A binder at this site has to cover exposed hydrophobic side chains while accommodating the charged and polar groups beside them, which are costly to take out of water. The site is a mostly helical surface on an alpha/beta domain hydrolase from Corynebacterium durum.

Target sequence: MAADLGLNITGEGTPIVMVMGRNASGRVWDAHQVPGLVARGWRVATFDNRGSGGNIDPNQQFHFNDLVQDVLTIIDQHLGEPAFLVGTSLGSRIVLEAARQRPDLVRGVVAAAAHARLTPLQIAQSKELAAVTDTLSTVAPDYLAATTATLNLSPSTLLDDAASADWLALLTFAGQGSTVGLAQQIAADCGSDQSQHYPQIAVPVLTLAYADDRVIFPEQVRGVAQLIPRAEYVELPRAGHFGYLERPNEFNELVHEFFTRMSTA

Starting design, a 74-residue minibinder: MSQIEKIKKFFEIAKKYKPIHMFIEFMSYPKVQKRYSPEILEEVVEYVKERIDDFGEELKEELKELVESIKKAM

Predicted starting complex, target first:
């Protein structure tokens, strides 16, 4: 279980489990969130969701609840105490459901780019892009990178010559990975309606919208906050869907401030 | 920009922003390794080996494993 998940625990203190979105290794958190939160006195756990990083098995399908149970297992078997949870995109839906199922294990949640459900167009966007990614990565990798950048990055980043060039280079290569895990993750969850579940969440939640997000709009994140009894809402300005990478210091400070308040309240 | 220049830039961006695992994952894929000539793959191997001591022991071992994977593909 833990070895298959690529579990890493760094630092000392109250635990935070970081849960990534689709098609991304939990090691993406190592760039900014792990060092930033460890420096602020947190114990940070990262791992690969099924379908990401080293946790891809093309012969073993999984369901959304399997992703949720993996988070709960990390808390119950590896952390020794209830944990705070941070999730982005798919990860935000995982952590919200974990908090609903096991409020005894979850101290509080930061749910970035969460949604209760997707529109038919948003579902189609996710499924159709995944369906063509292997072809585009082969025949038009620069086009795939540029359109991924346009969809996922803030105008502020796109208009910055140096930052946008670095992002284009990074995305050109990142987009050439296997899509088997992505397809499995989409099959497990793509916009399923959670609106009846979210009112049942009893723990404190910070719903965080990336202000320029074109994948999950701030209006959808605000809708999640309205469903959750103990939710606060915040926007991270000048940030797209990759806002945790675009504005990492500000992201980390919002997480730290919220969890500190929940620790002393 | 040539193929090798793009790969070296990706390595340096991944090193600078600390997601070197993205470089490791990318270069580990068989379809990526098959895309490049043995001459380009050898240059990538040497570029990584020359810089491997810039990393801590855990990442150094991952980069060594990557280097061996690329050599097998050549």
């Amino acid at each position: 279980m833990a070895a298959d998940l690529g579990l890493n625990i760094t630092g000392e203190g109250t635990p935070i489990v970081m849960v990534m979105g689709r098609n991304a290794s939990g090691r993406v958190w190592d760039a900014h969130q792990v060092p930033g939160l460890v420096a602020r006195g947190w114990r940070v756990a990262t791992f690969d969701n099924r379908g990401s990083g080293g946790n891809i098995d093309p012969n073993q399908q999984f369901h959304f609840n399997d992703l949720v149970q993996d988070v709960l297992t990390i808390i119950d078997q590896h952390l020794g105490e209830p944990a705070f949870l941070v999730g982005t995109s798919l990860g935000s839906r995982i952590v919200l459901e974990a908090a609903r199922q096991r409020p005894d294990l979850v101290r509080g949640v930061v749910a970035a780019a969460a949604h209760a459900r997707l529109t038919p167009l948003q579902i189609a966007q996710s499924k159709e892009l995944a369906a063509v990614t292997d072809t585009l990565s082969t025949v038009a990798p620069d086009y795939l990178a540029a359109t991924t950048a346009t969809l996922n990055l803030s105008p502020s980043t796109l208009l910055d010559d140096a930052a946008s060039a670095d992002w284009l280079a990074l995305l050109t290569f990142a987009g050439q990975g296997s899509t088997v895990g992505l397809a499995q993750q989409i099959a497990a969850d793509c916009g399923s309606d959670q609106s009846q579940h979210y009112p049942q969440i009893a723990v404190p939640v910070l719903t965080l919208a990336y202000a320029d997000d074109r994948v999950i709009f701030p209006e959808q994140v605000r809708g999640v906050a309205q469903l959750i009894p103990r939710a606060e809402y915040v926007e991270l300005p000048r940030a797209g869907h990759f806002g945790y990478l675009e504005r990492p210091n500000e992201f980390n400070e919002l997480v730290h401030e919220f969890f500190t308040r929940m620790s002393t309240a | 920009m040539s193929q090798i220049e793009k790969i070296k830039k990706f390595f340096e961006i991944a090193k600078k922003y600390k997601p070197i695992h993205m470089f490791i994952e990318f270069m580990s894929y068989p379809k990526v390794q098959k895309r490049y000539s043995p001459e380009i793959l050898e240059e990538v191997v040497e570029y990584v080996k020359e810089r491997i001591d810039d990393f801590g022991e855990e990442l150094k071992e991952e980069l060594k494993e990557l280097v061996e994977s690329i050599k097998k593909a050549m």

All structures and binding outcomes here are computed predictions, not measurements. Each step alters the working design, the best so far, and only improvements are carried forward.

Evaluate F to N at position 10: better binder, worse binder, or equivalent?

Prediction: Worse binder. F10, in the binder's first helix, rests against the target's L170 and F173. With asparagine, the binder cannot be placed reliably, perhaps because a small polar amide covers these hydrophobic residues poorly.

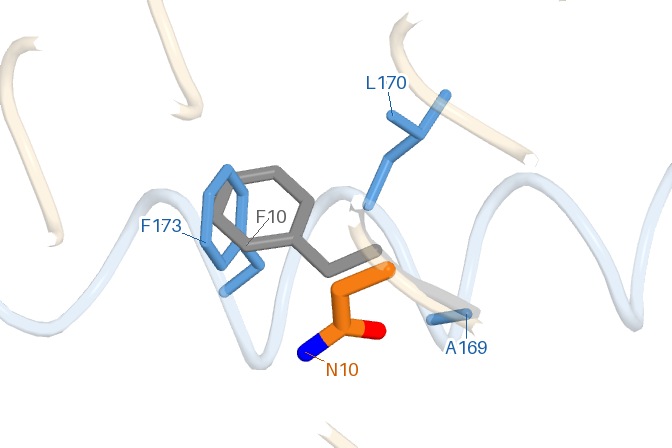
F to N at position 10, with the old side chain gray, the new one orange, and target residues A169, L170 and F173 blue. Each close-up shows one of several predicted models, with close polar atoms joined by dashes; the text follows the consensus of the predictions, so the two can differ.

How would you describe the impact on binding of I to T at position 13 with E to K at position 62?

Prediction: Negligible, most likely. In the first helix, T13 keeps isoleucine's contact with target D166 and also touches L170. In the fifth, reversing the charge removes a salt bridge to target R27. Binder K16 gains a bridge to target D166, while binder K31 loses a hydrogen bond to the backbone of target Q176. Gains and losses may cancel.

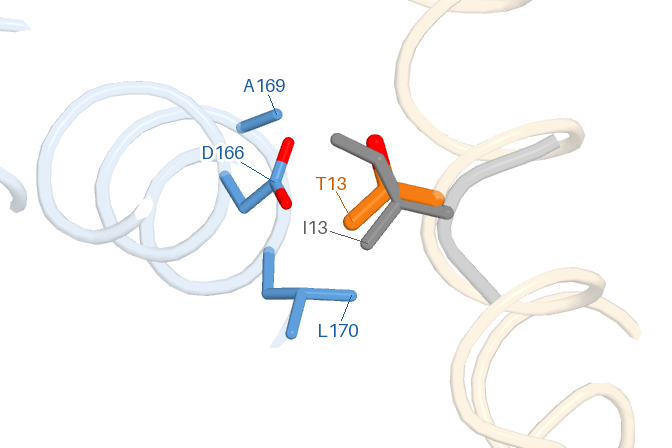
I to T at position 13, with target D166, A169 and L170.

Is the variant with R to L at position 35 a weaker or stronger partner for the target?

Prediction: Weaker, it appears. R35, in the binder's third helix, hydrogen-bonds to target Q176. Leucine's side chain cannot do so, a plausible cause, although the modelled complex is too uncertain to inspect.

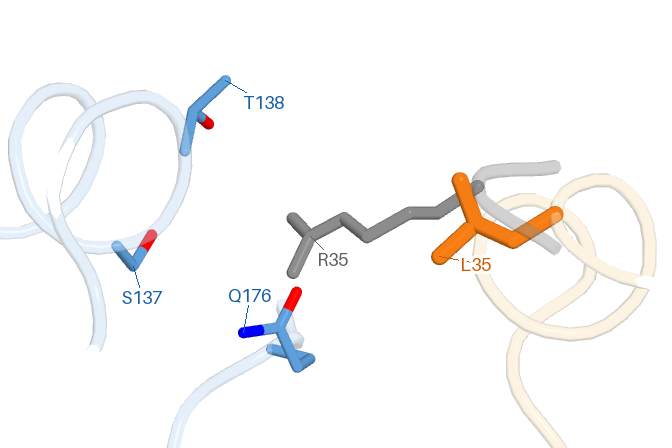
R to L at position 35, with target S137, T138 and Q176.

Evaluate F to I at position 26 with R to Q at position 35: better, worse, or equivalent?

Prediction: Better binder. In the second helix, I26 retains the ring's contacts with target F173 and Q176 and adds A174, so the branched side chain may fit more closely. Q35 preserves the hydrogen bond to target Q176, and binder K16 gains a salt bridge to target D166. This step alone cannot divide the credit, and both replacements enter the working design.

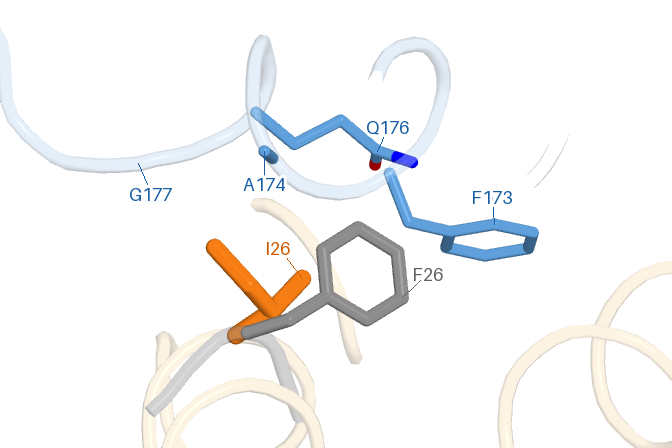
F to I at position 26, with target F173, A174 and Q176.

What is the impact of F to Y at position 10?

Prediction: Negative, most likely. The ring still meets target F173 but trades L170 for A169. Binder K6, I7 and I13 lose contacts, while binder F23 and M27 now touch target F173. The added hydroxyl may suit this hydrophobic spot poorly and shift the first helix.

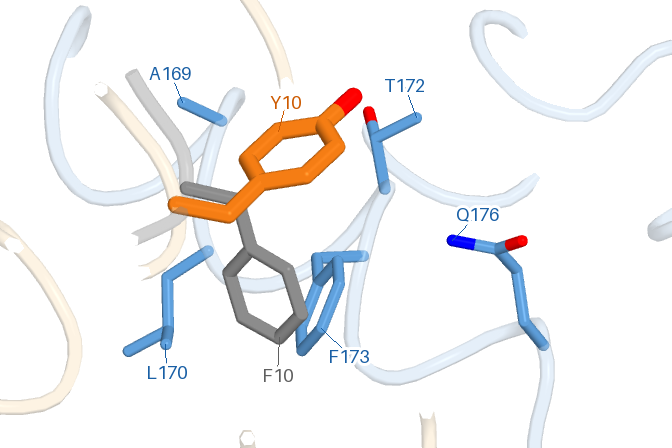
F to Y at position 10, with target A169, L170 and F173.

Does K to F at position 9 with P to Y at position 19 make a weaker or stronger partner?

Prediction: Apparently neither. F9 lies against target A169, as lysine does. In the second helix, Y19 reaches target A31, L170 and L245, where proline has no lasting contact. The extra packing brings no evident benefit to the pair, and neither is kept.

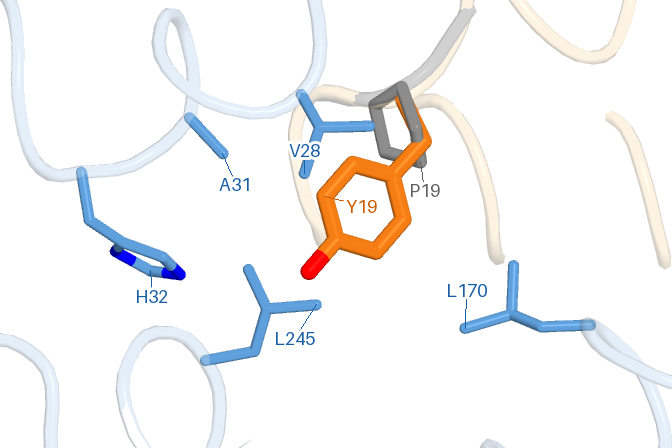
P to Y at position 19, with target A31, L170 and L245.

Evaluate F to N at position 10, now alongside I26 and Q35: better, worse, or equivalent?

Prediction: Worse binder. N10 touches target F173 but not L170. Binder K6, I7 and K9 lose their packing, and binder F23 and M27 come against target F173. The resemblance to tyrosine suggests that phenylalanine's nonpolar ring helps seat the first helix.

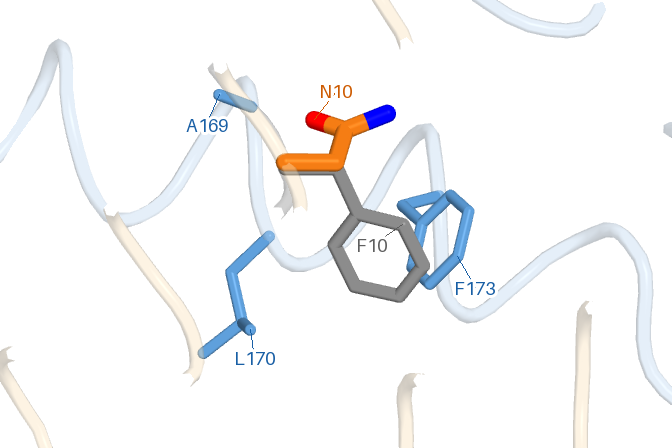
F to N at position 10, with target A169, L170 and F173.

How would you describe the impact of I to V at position 13?

Prediction: Positive, most likely. Both side chains sit against target D166 and L170, so the contacts do not explain the gain. Valine, still branched and hydrophobic but one carbon smaller, may fit more easily. V13 joins the working design.

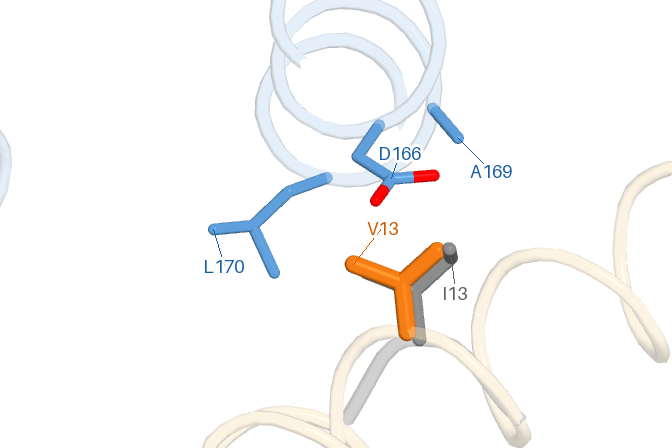
I to V at position 13, with target D166, A169 and L170.

Is the variant with Y to K at position 17 a weaker or stronger partner?

Prediction: Apparently neither. This first-helix position loses its hydrogen bond to target D166 but stays in contact. A positive charge near the aspartate may compensate. Y17 remains.

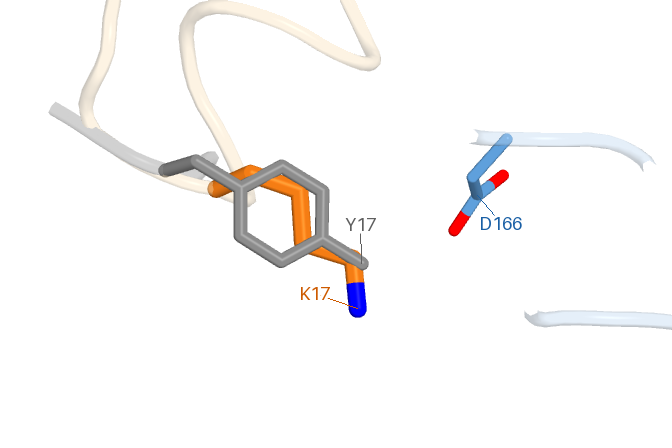
Y to K at position 17, with target D166.

Evaluate K to R at position 9: better, worse, or equivalent?

Prediction: Equivalent. Both long, positive side chains form a salt bridge with target D166 and lean on A169. Binder K31 adds a hydrogen bond to the backbone of target G177, without apparent benefit. K9 stays.

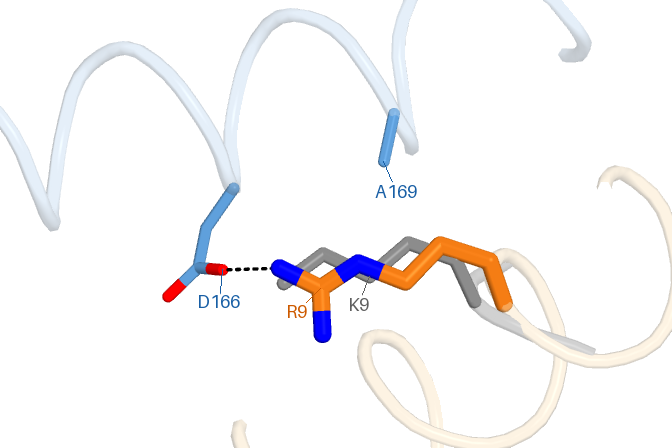
K to R at position 9, with target D166 and A169.

What is the impact of V to Y at position 13 with I to V at position 26?

Prediction: Strongly negative, most likely. In the working design, V13 contacts target D166 and L170, and I26 contacts target F173, A174 and Q176. The variant yields no trustworthy arrangement. Tyrosine may crowd the first spot or valine underfill the second, and the effects cannot be separated.

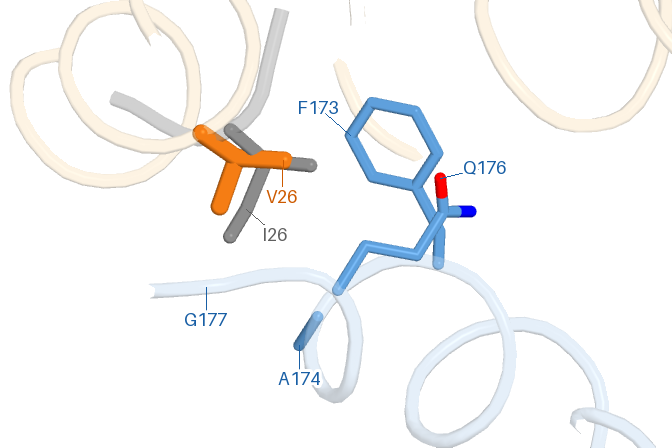
I to V at position 26, with target F173, A174 and Q176.

Does M to E at position 22 with Y to K at position 29 make a weaker or stronger partner?

Prediction: Weaker, it appears. Binder M22, in the second helix, covers target L170 and A174, which glutamate only grazes. Binder Y29, in a loop, rests on target G177, whereas lysine just brushes Q176 and G177. Binder P19 gains contact with target D30 and A31. A charge facing hydrophobic residues and the loss of a ring could each contribute to the decline.

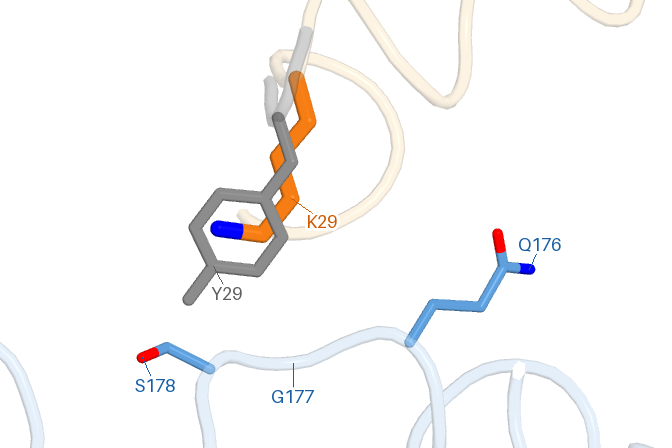
Y to K at position 29, with target Q176, G177 and S178.

Evaluate P to L at position 19: better, worse, or equivalent?

Prediction: Better binder. Proline has no stable partner, while leucine reaches target V28, and binder Y29 adds contact with target S178. The new hydrophobic packing is a plausible reason. L19 is carried forward.

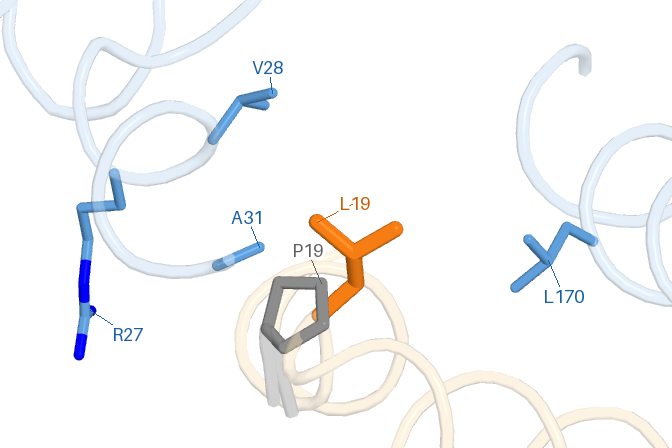
P to L at position 19, with target V28, A31 and L170.

How would you describe the impact of Q to R at position 35?

Prediction: Negligible, most likely. Arginine keeps the hydrogen bond to target Q176, lies against it, and adds bonds to S137 and T138. These may merely replace bonds to water. Q35 stays, though this neutral reversal suggests that I26 supplies the gain in their shared step.

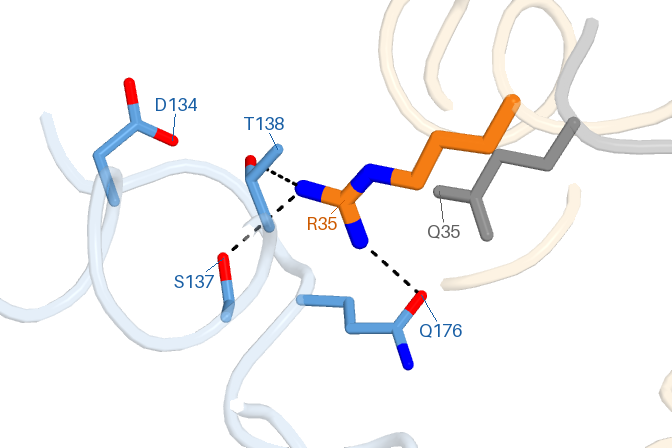
Q to R at position 35, with target S137, T138 and Q176.

Is the variant with L to M at position 19 a weaker or stronger partner?

Prediction: Apparently neither. Methionine, similarly sized and hydrophobic, also meets target V28 and seems to do the same job. L19 remains.

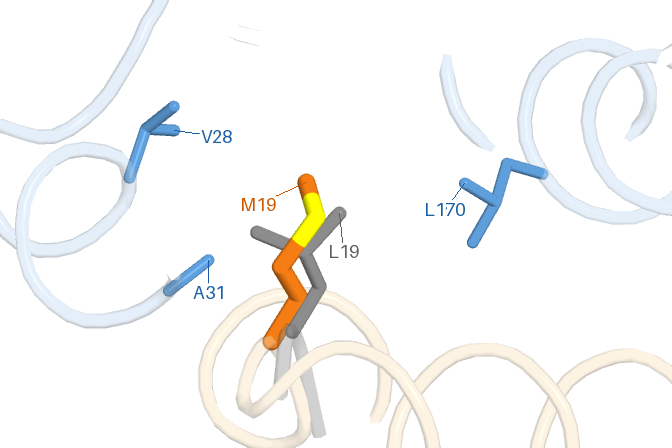
L to M at position 19, with target V28, A31 and L170.

Evaluate H to W at position 21: better, worse, or equivalent?

Prediction: Equivalent. In the second helix, tryptophan keeps histidine's contacts with target R27 and V28, adds S25, and hydrogen-bonds to the R27 backbone. Binder L19 loses target V28, however, which may offset the additions. H21 stays.

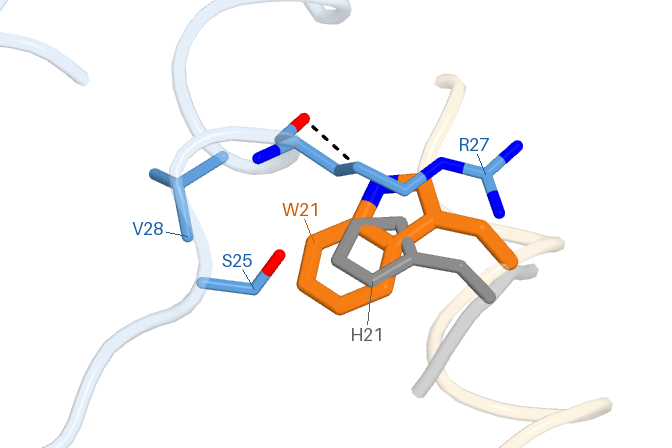
H to W at position 21, with target S25, R27 and V28.

What is the impact of I to M at position 7 with K to V at position 18?

Prediction: Negative, most likely. Position 7, in the first helix, still touches target F173, and position 18, in a loop, still touches target A31. Binder Q35 loses its hydrogen bond to target Q176, which may matter, but the contacts do not reveal which replacement is responsible.

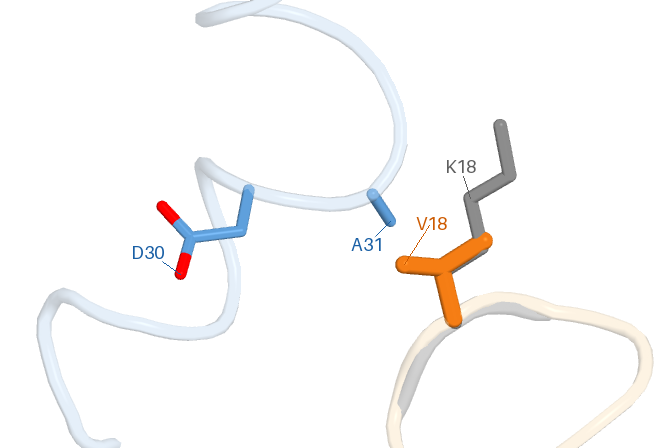
K to V at position 18, with target D30 and A31.

The best design overall carries V13, L19, I26 and Q35. It is predicted to bind far better than the start, with a confidently modelled interface.

Final sequence: MSQIEKIKKFFEVAKKYKLIHMFIEIMSYPKVQKQYSPEILEEVVEYVKERIDDFGEELKEELKELVESIKKAM

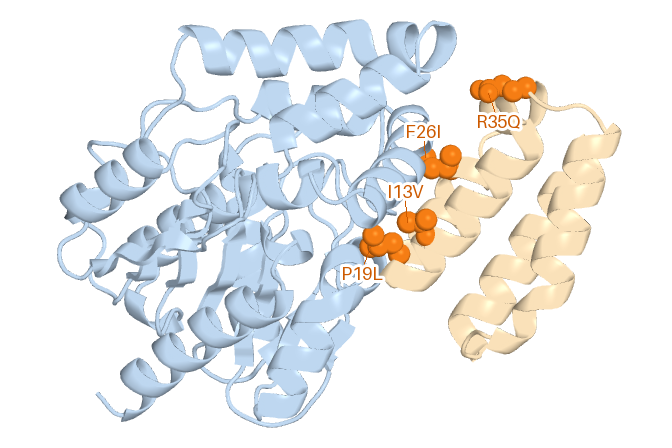
The final complex, with the target pale blue, the binder pale orange, and side chains that differ from the start as orange spheres.

What does this target want from a binder?

The predictions favor well-fitted hydrophobic side chains over the target's L170, F173 and A174: phenylalanine at binder position 10, valine at 13 and isoleucine at 26. They also favor leucine or methionine at 19, against target V28, and glutamine or arginine at 35, hydrogen-bonding to target Q176. Around these, binder K6, K16, K31 and E62 form modelled salt bridges with target D142, D166, D134 and R27, respectively. Binder positions 9, 17 and 21 tolerate the replacements tried, and extra contacts do not always help.

The predictions disfavor asparagine or tyrosine at 10 and leucine at 35. They also argue against the binder combinations E22 with K29, M7 with V18 and, above all, Y13 with V26, each judged only as a pair.